Student: A tyrosine on a helix of Tai4, the type VI secretion amidase immunity protein from Undibacterium, meets several side chains of this 90-residue minibinder. How do swaps there and elsewhere affect binding?

The target: MSQFPTPLLLFFALAAISFSANAMNDKEAYRNLMYFQTAKSESEYCENKLHIQAIPQQTKWRNLHAAVMARSIGTLEQHFINDKGASKKDMPAAIAAVWKKLEEVDKRELASTRTYKTCLKFPESLKFYESQLVK

The starting binder: MSEKSYKKLSLKELEKRKDDGLYFVIEALLSGKDTDDYSPEIQELLSKIAQAFFRAPQVRSNPEEYRKALIEFLDLVDELEEAKEKEKKR

The predicted pose of the binder on its target:
Amino acid sequence: MSQFPTPLLLFFALAAISFSANAMNDKEAYRNLMYFQTAKSESEYCENKLHIQAIPQQTKWRNLHAAVMARSIGTLEQHFINDKGASKKDMPAAIAAVWKKLEEVDKRELASTRTYKTCLKFPESLKFYESQLVK
Amino acid sequence: MSEKSYKKLSLKELEKRKDDGLYFVIEALLSGKDTDDYSPEIQELLSKIAQAFFRAPQVRSNPEEYRKALIEFLDLVDELEEAKEKEKKR
């Protein structure tokens, strides 16, 4: 059996898989989730309030990035367990409380900034939010 | 430190600072058992900070307005940090 490069190649592949799955830091996870949340809120405002189709586009976009969203959630769960001593039982409530407050503000800002004209450009909003995601 | 001028930073640098600011704000919200435990001053700052954060992407099509919104967010986060430090000393 060849001594090298097979072992080096396996090490690189394993390291890449491991770190790729958990490469995201807490700041990046918070940013990703904020953009997933505001994309959802914007689509709902545009469609429900201004009657401009947006929700199907946002749903497709979110599904395209579902792995990023899942990694972001997992990163924050680890952060709470490792750095704040939270149990898994307490974690969803703490996250949900903060997120609910942020969602209320997000919806208020959308109502004051989104117009018929800007909602017609909702696909451009999704492109911007995508550009801000960390994979 | 109020002498740090956000006006001298590039847009990319401001966006990176925004990540640091968001982290600080969310961690501050999580460190309280309930946001109602914060003083009225801190509660108002948290509301203004969240408003500035969500407003910034809404004005992104105008680079000057986007930059201004990012600076406003960062200034407010600095105010929150100062207010929290003052309240710890009481």

Tutor: That tyrosine is the target's Y30. Every structure and outcome here is computed, so however plausible, none is a measurement. Each mutant is made from, and compared with, the best design so far, our template.

Student: Binder Q51, in helix 2, rests against target E109. Is Q51H predicted to bind more strongly, more weakly or the same?

Tutor: More strongly, so it becomes the template. The histidine hydrogen-bonds to E109 and also reaches target V105 and R108. Its ring probably offers both a donor and a broader contact surface.

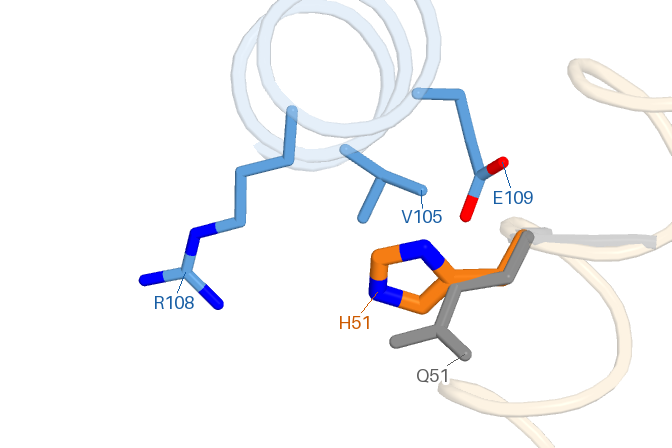
Q51H beside target V105, R108 and E109, with the old side chain gray, the new one orange and the target's residues blue. Only one of the repeated predictions is pictured each time, with dashes for its possible hydrogen bonds; the discussion ignores those that don't recur across predictions.

Student: Binder Y23, in helix 1, lies against target D26, K27 and Y30, while A50 in helix 2 touches V105. What's the verdict on Y23K/A50T?

Tutor: Favourable: predicted binding improves, and both swaps are kept. K23 retains those neighbours and adds a salt bridge to D26, while T50 extends to E109. Either could contribute.

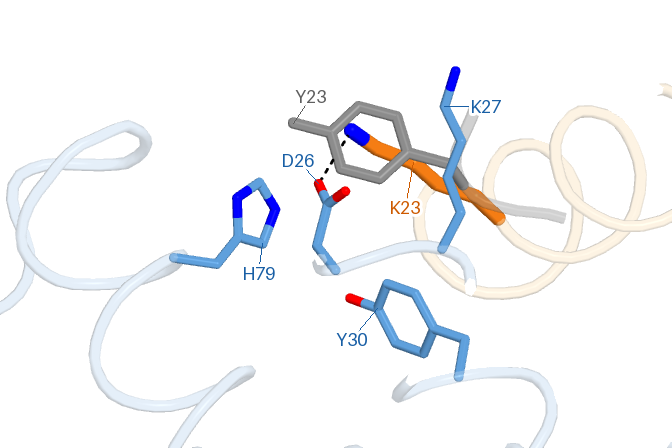
Y23K with target D26, K27, Y30 and H79.

Student: Can K23Y/L46T be regarded as beneficial? Binder K23 has that bridge, and L46 in helix 2 only grazes target R108.

Tutor: No, it is predicted to be very detrimental. The bridge goes, T46 has no lasting contact, and the binder shifts position. The lost charge may matter, but L46T clouds the comparison.

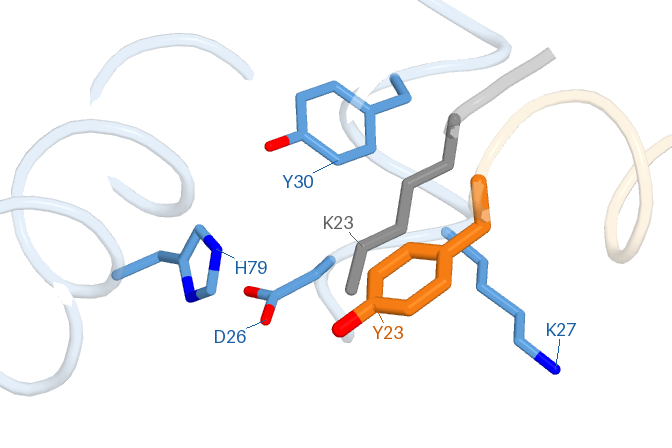
K23Y with target D26, K27, Y30 and H79.

Student: Binder E27, in helix 1, hydrogen-bonds to target Y30 and H79 and forms a salt bridge with K84. How does E27M stack up against the template?

Tutor: Far behind in predicted binding, with no reliable placement on the target. Methionine cannot reproduce a carboxylate's polar network, which likely explains it.

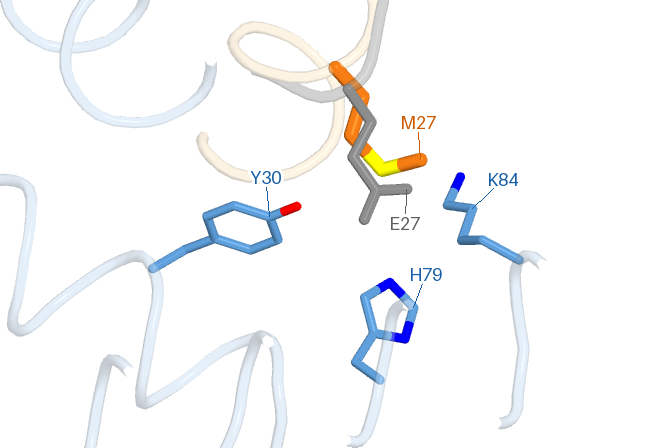
E27M, laid onto the earlier design's pose, with target Y30, H79 and K84.

Student: Binder K23 pairs with target D26, and S47 in helix 2 brushes R108 and E109. Where does K23Q/S47V fall: stronger, weaker or unchanged?

Tutor: Much weaker, by prediction, and the docking is uncertain. Glutamine lacks the charge, and valine suits helices poorly, but their effects can't be separated.

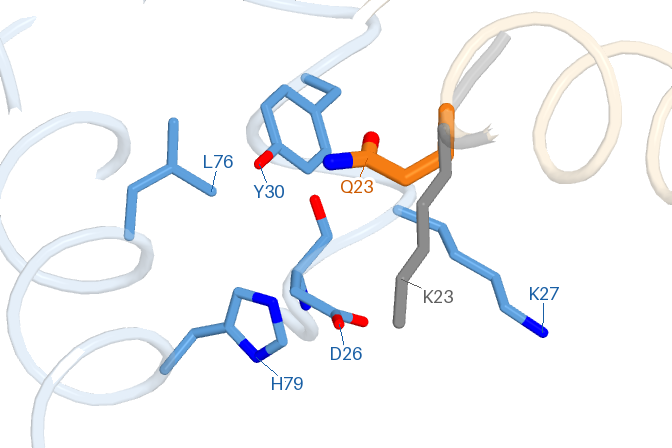
K23Q, superimposed on the earlier pose, with target D26, K27, Y30, L76 and H79.

Student: And the verdict on K23F alone, replacing the lysine that bridges to target D26?

Tutor: Unfavourable, with weaker predicted binding. Phenylalanine still lies against D26, K27 and Y30, but without the bridge. That suggests the charge matters beyond simply filling the space.

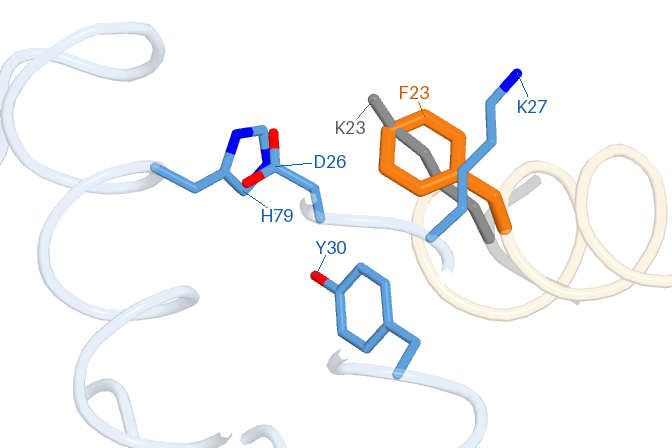
K23F with target D26, K27, Y30 and H79.

Student: Binder D19, in helix 1, forms a salt bridge with target R31, and P57 in helix 2 sits against F128. Is D19G/P57L beneficial?

Tutor: No, the prediction is strongly detrimental, with no dependable binding arrangement. Glycine removes the bridge and may loosen the helix, while leucine might fit poorly at F128. Either could be responsible.

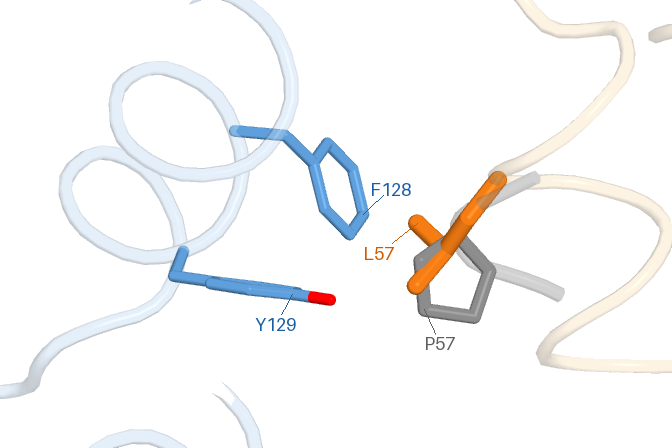
P57L with target F128 and Y129.

Student: How does E27Y/Q43H compare with the template? Binder E27 links target Y30, H79 and K84, while Q43 in helix 2 makes no consistent contact.

Tutor: It is predicted to fall far behind, and can't be placed with confidence. As with methionine, I suspect the missing carboxylate, though Q43H isn't tested alone.

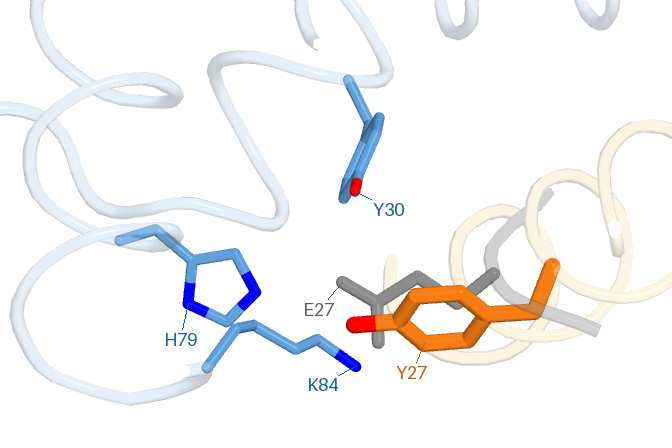
E27Y, laid onto the earlier pose, with target Y30, H79 and K84.

Student: Binder Q58, in helix 2, now just skims target T113, R114 and T118, and R60 in the following loop touches F128. Is Q58D/R60A stronger, weaker or no different?

Tutor: Stronger in the prediction, and this is the new template. D58 forms a salt bridge with R114, and A60 still touches F128. Elsewhere, binder D36 pairs with target R108 and binder F53 reaches T38. Charge matching plausibly helps, although neither swap is isolated.

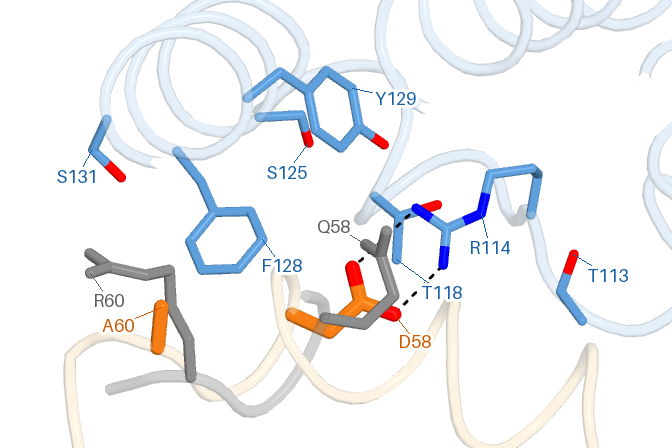
Q58D/R60A with target T113, R114, T118, S125, F128, Y129 and S131.

Student: Binder E15, in helix 1, hardly reaches target Q132. F54, in helix 2, nestles among target T38, L110, T113 and R114. Your verdict on E15I/F54W?

Tutor: Very unfavourable for predicted binding. I15 has no stable contact. W54 adds target D106 and E109, but binder L29, L30 and H51 each lose some packing. The larger ring may unsettle its neighbours, though E15I could share the blame.

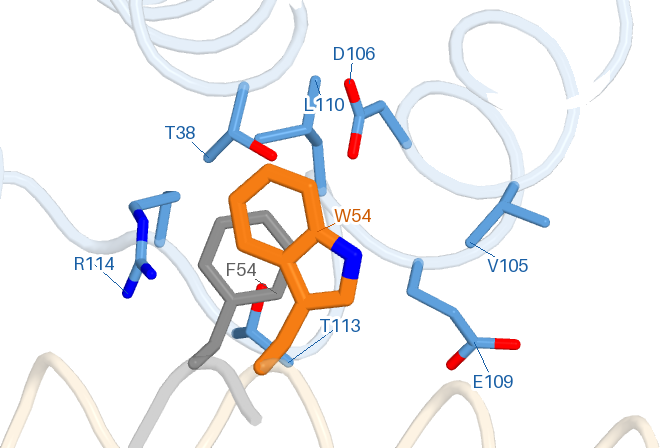
F54W with target T38, V105, D106, E109, L110, T113 and R114.

Student: Does E27H/F53I benefit binding? Binder E27 holds target Y30, H79 and K84, though it sits near the like-charged D26. F53, in helix 2, covers target M34, Y35 and T38.

Tutor: No, it is expected to do considerable harm. H27 keeps no lasting contact, and I53 only grazes M34. Losing both a polar network and an aromatic surface probably outweighs any relief from repulsion.

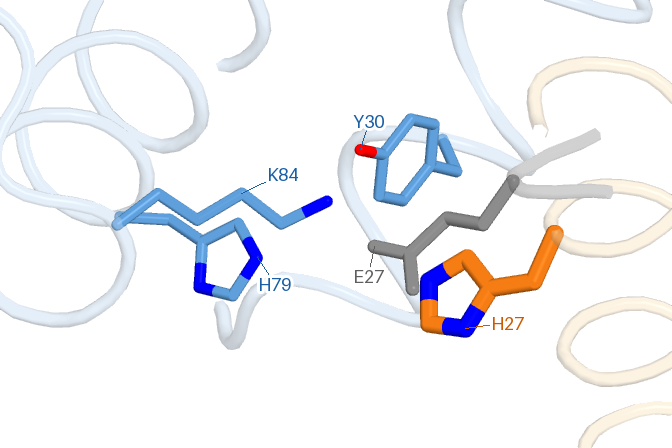
E27H with target Y30, H79 and K84.

Student: In helix 1, binder D19 bridges to target R31 and L22 leans on that same arginine. How does D19T/L22M stack up?

Tutor: Roughly level in predicted binding, so the template stays. T19 hydrogen-bonds to R31, M22 reaches M34 and Y35, and binder E15 takes over the salt bridge to R31. These gains may offset what is lost.

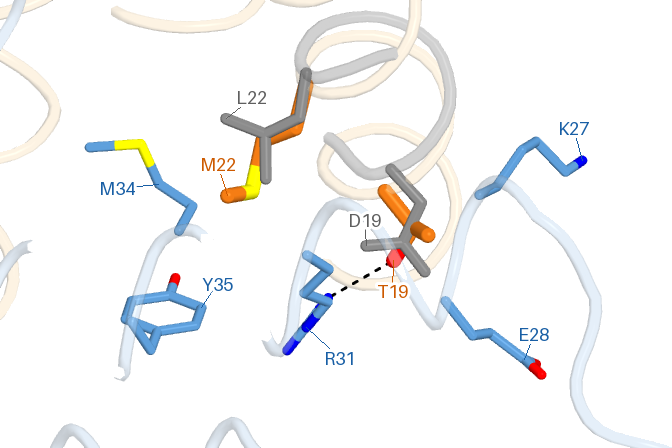
D19T/L22M with target K27, E28, R31, M34 and Y35.

Student: Stronger, weaker or unchanged for E15P/F54H? In the template, binder E15 brushes target Q132, and F54 lies among T38, L110, T113 and R114.

Tutor: Far weaker, as modelled. H54 hydrogen-bonds to target D106 but leaves T38, and P15 has no regular partner. A polar ring may suit this spot less well, and proline may disrupt helix 1. Both mutants at 54 also change E15, so the cause stays open.

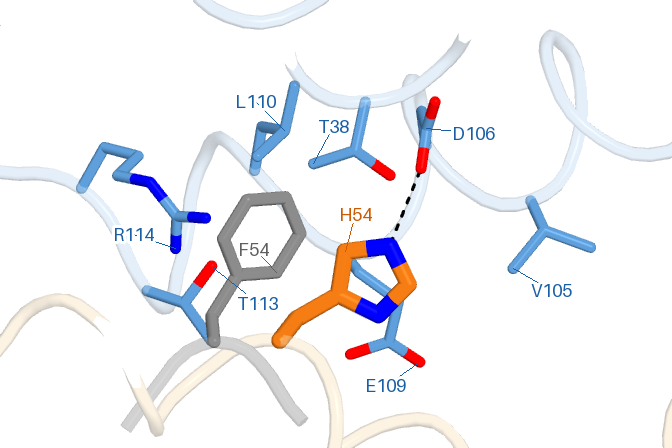
F54H with target T38, V105, D106, E109, L110, T113 and R114.

Student: Binder I26, in helix 1, contacts target Y30 and L102, and P57 contacts F128 and Y129. What's the verdict on I26L/P57W?

Tutor: Strongly unfavourable in the prediction, with no trustworthy pose. Tryptophan may be too bulky, or leucine's different branching may spoil the fit.

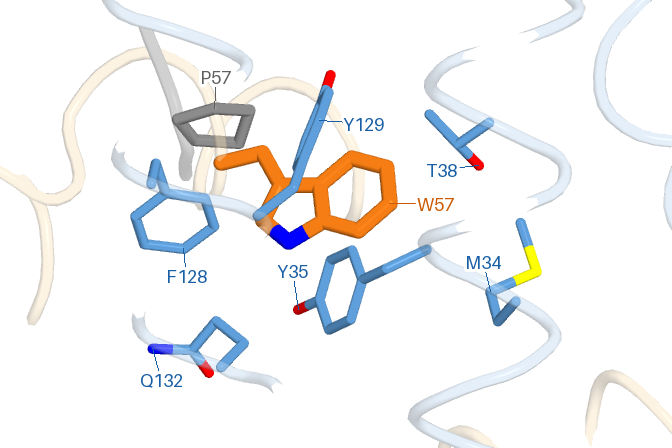
P57W, superimposed on the earlier pose, with target M34, Y35, T38, F128, Y129 and Q132.

Student: Binder S47 now hydrogen-bonds to target E109, and D58 pairs with R114. Can S47Y/D58W be called beneficial?

Tutor: No, it is predicted to be highly detrimental, and its placement is unresolved. Large rings replace small polar groups, so crowding and the lost charge are both plausible causes.

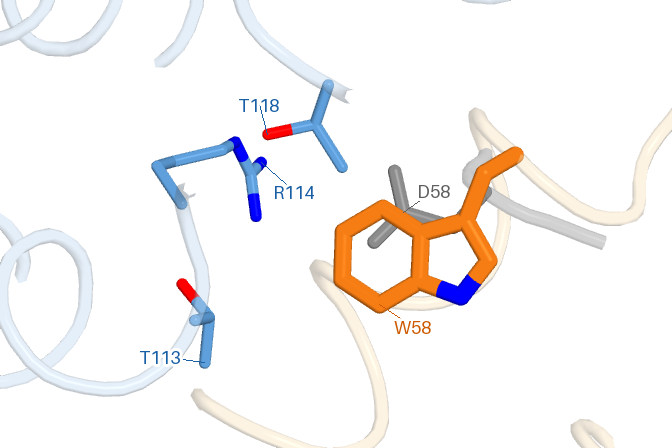
D58W with target T113, R114 and T118.

Student: Binder A56, in helix 2, makes only glancing contact with target F128. How does A56S measure up to the template?

Tutor: Far behind in computed binding. Serine rests against F128, and binder T50 and F54 gain contacts while L29, L30 and K33 lose some. Serine is less favourable in helices, but the contacts don't explain so large a drop.

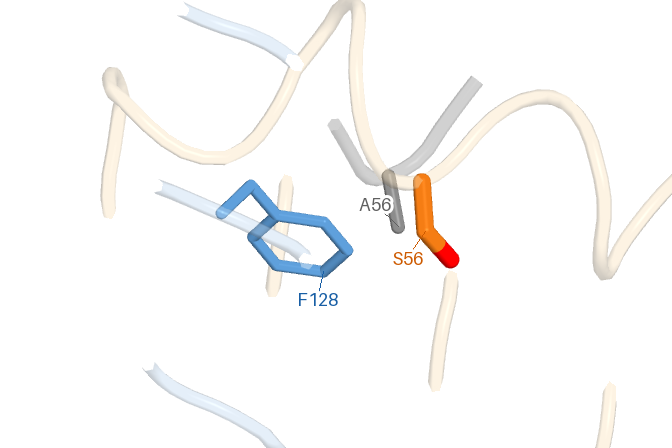
A56S with target F128.

Student: Which design is best overall?

Tutor: The one carrying Y23K/A50T/Q51H/Q58D/R60A. Its interface is modelled with confidence, and it is predicted to bind far better than the start.

Its sequence: MSEKSYKKLSLKELEKRKDDGLKFVIEALLSGKDTDDYSPEIQELLSKITHAFFRAPDVASNPEEYRKALIEFLDLVDELEEAKEKEKKR

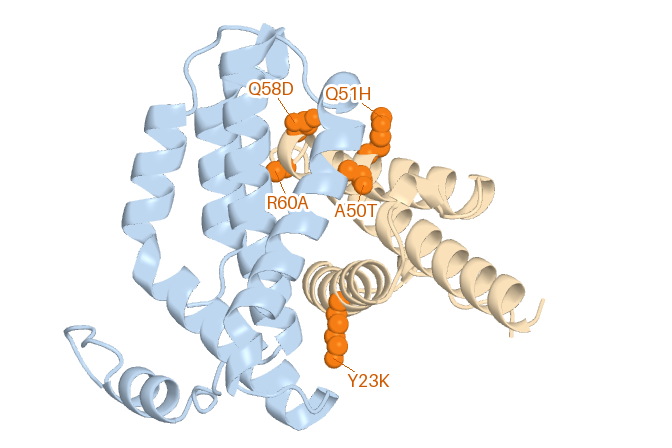
The whole final complex, with the target pale blue, the binder pale orange and side chains that differ from the start as orange spheres.

Student: So what does this target want from a binder?

Tutor: The predictions favour matched charges and hydrogen bonds around a snug nonpolar patch. The clearest preferences are glutamate at binder 27 for target Y30, H79 and K84, lysine at 23 for D26, and histidine at 51 for E109. Aspartate at 58 suits target R114, though it arrives with another swap. Target R31 keeps an acidic partner, which can come from binder 19 or 15.

For packing, they favour keeping binder I26 against target Y30 and L102, F53 against M34, Y35 and T38, F54 against T38 and L110, and P57 against F128 and Y129, although that evidence comes from paired swaps. They argue against removing the charge at 23 or 27, putting serine at 56 and, less certainly, adding bulk at 54, 57 or 58.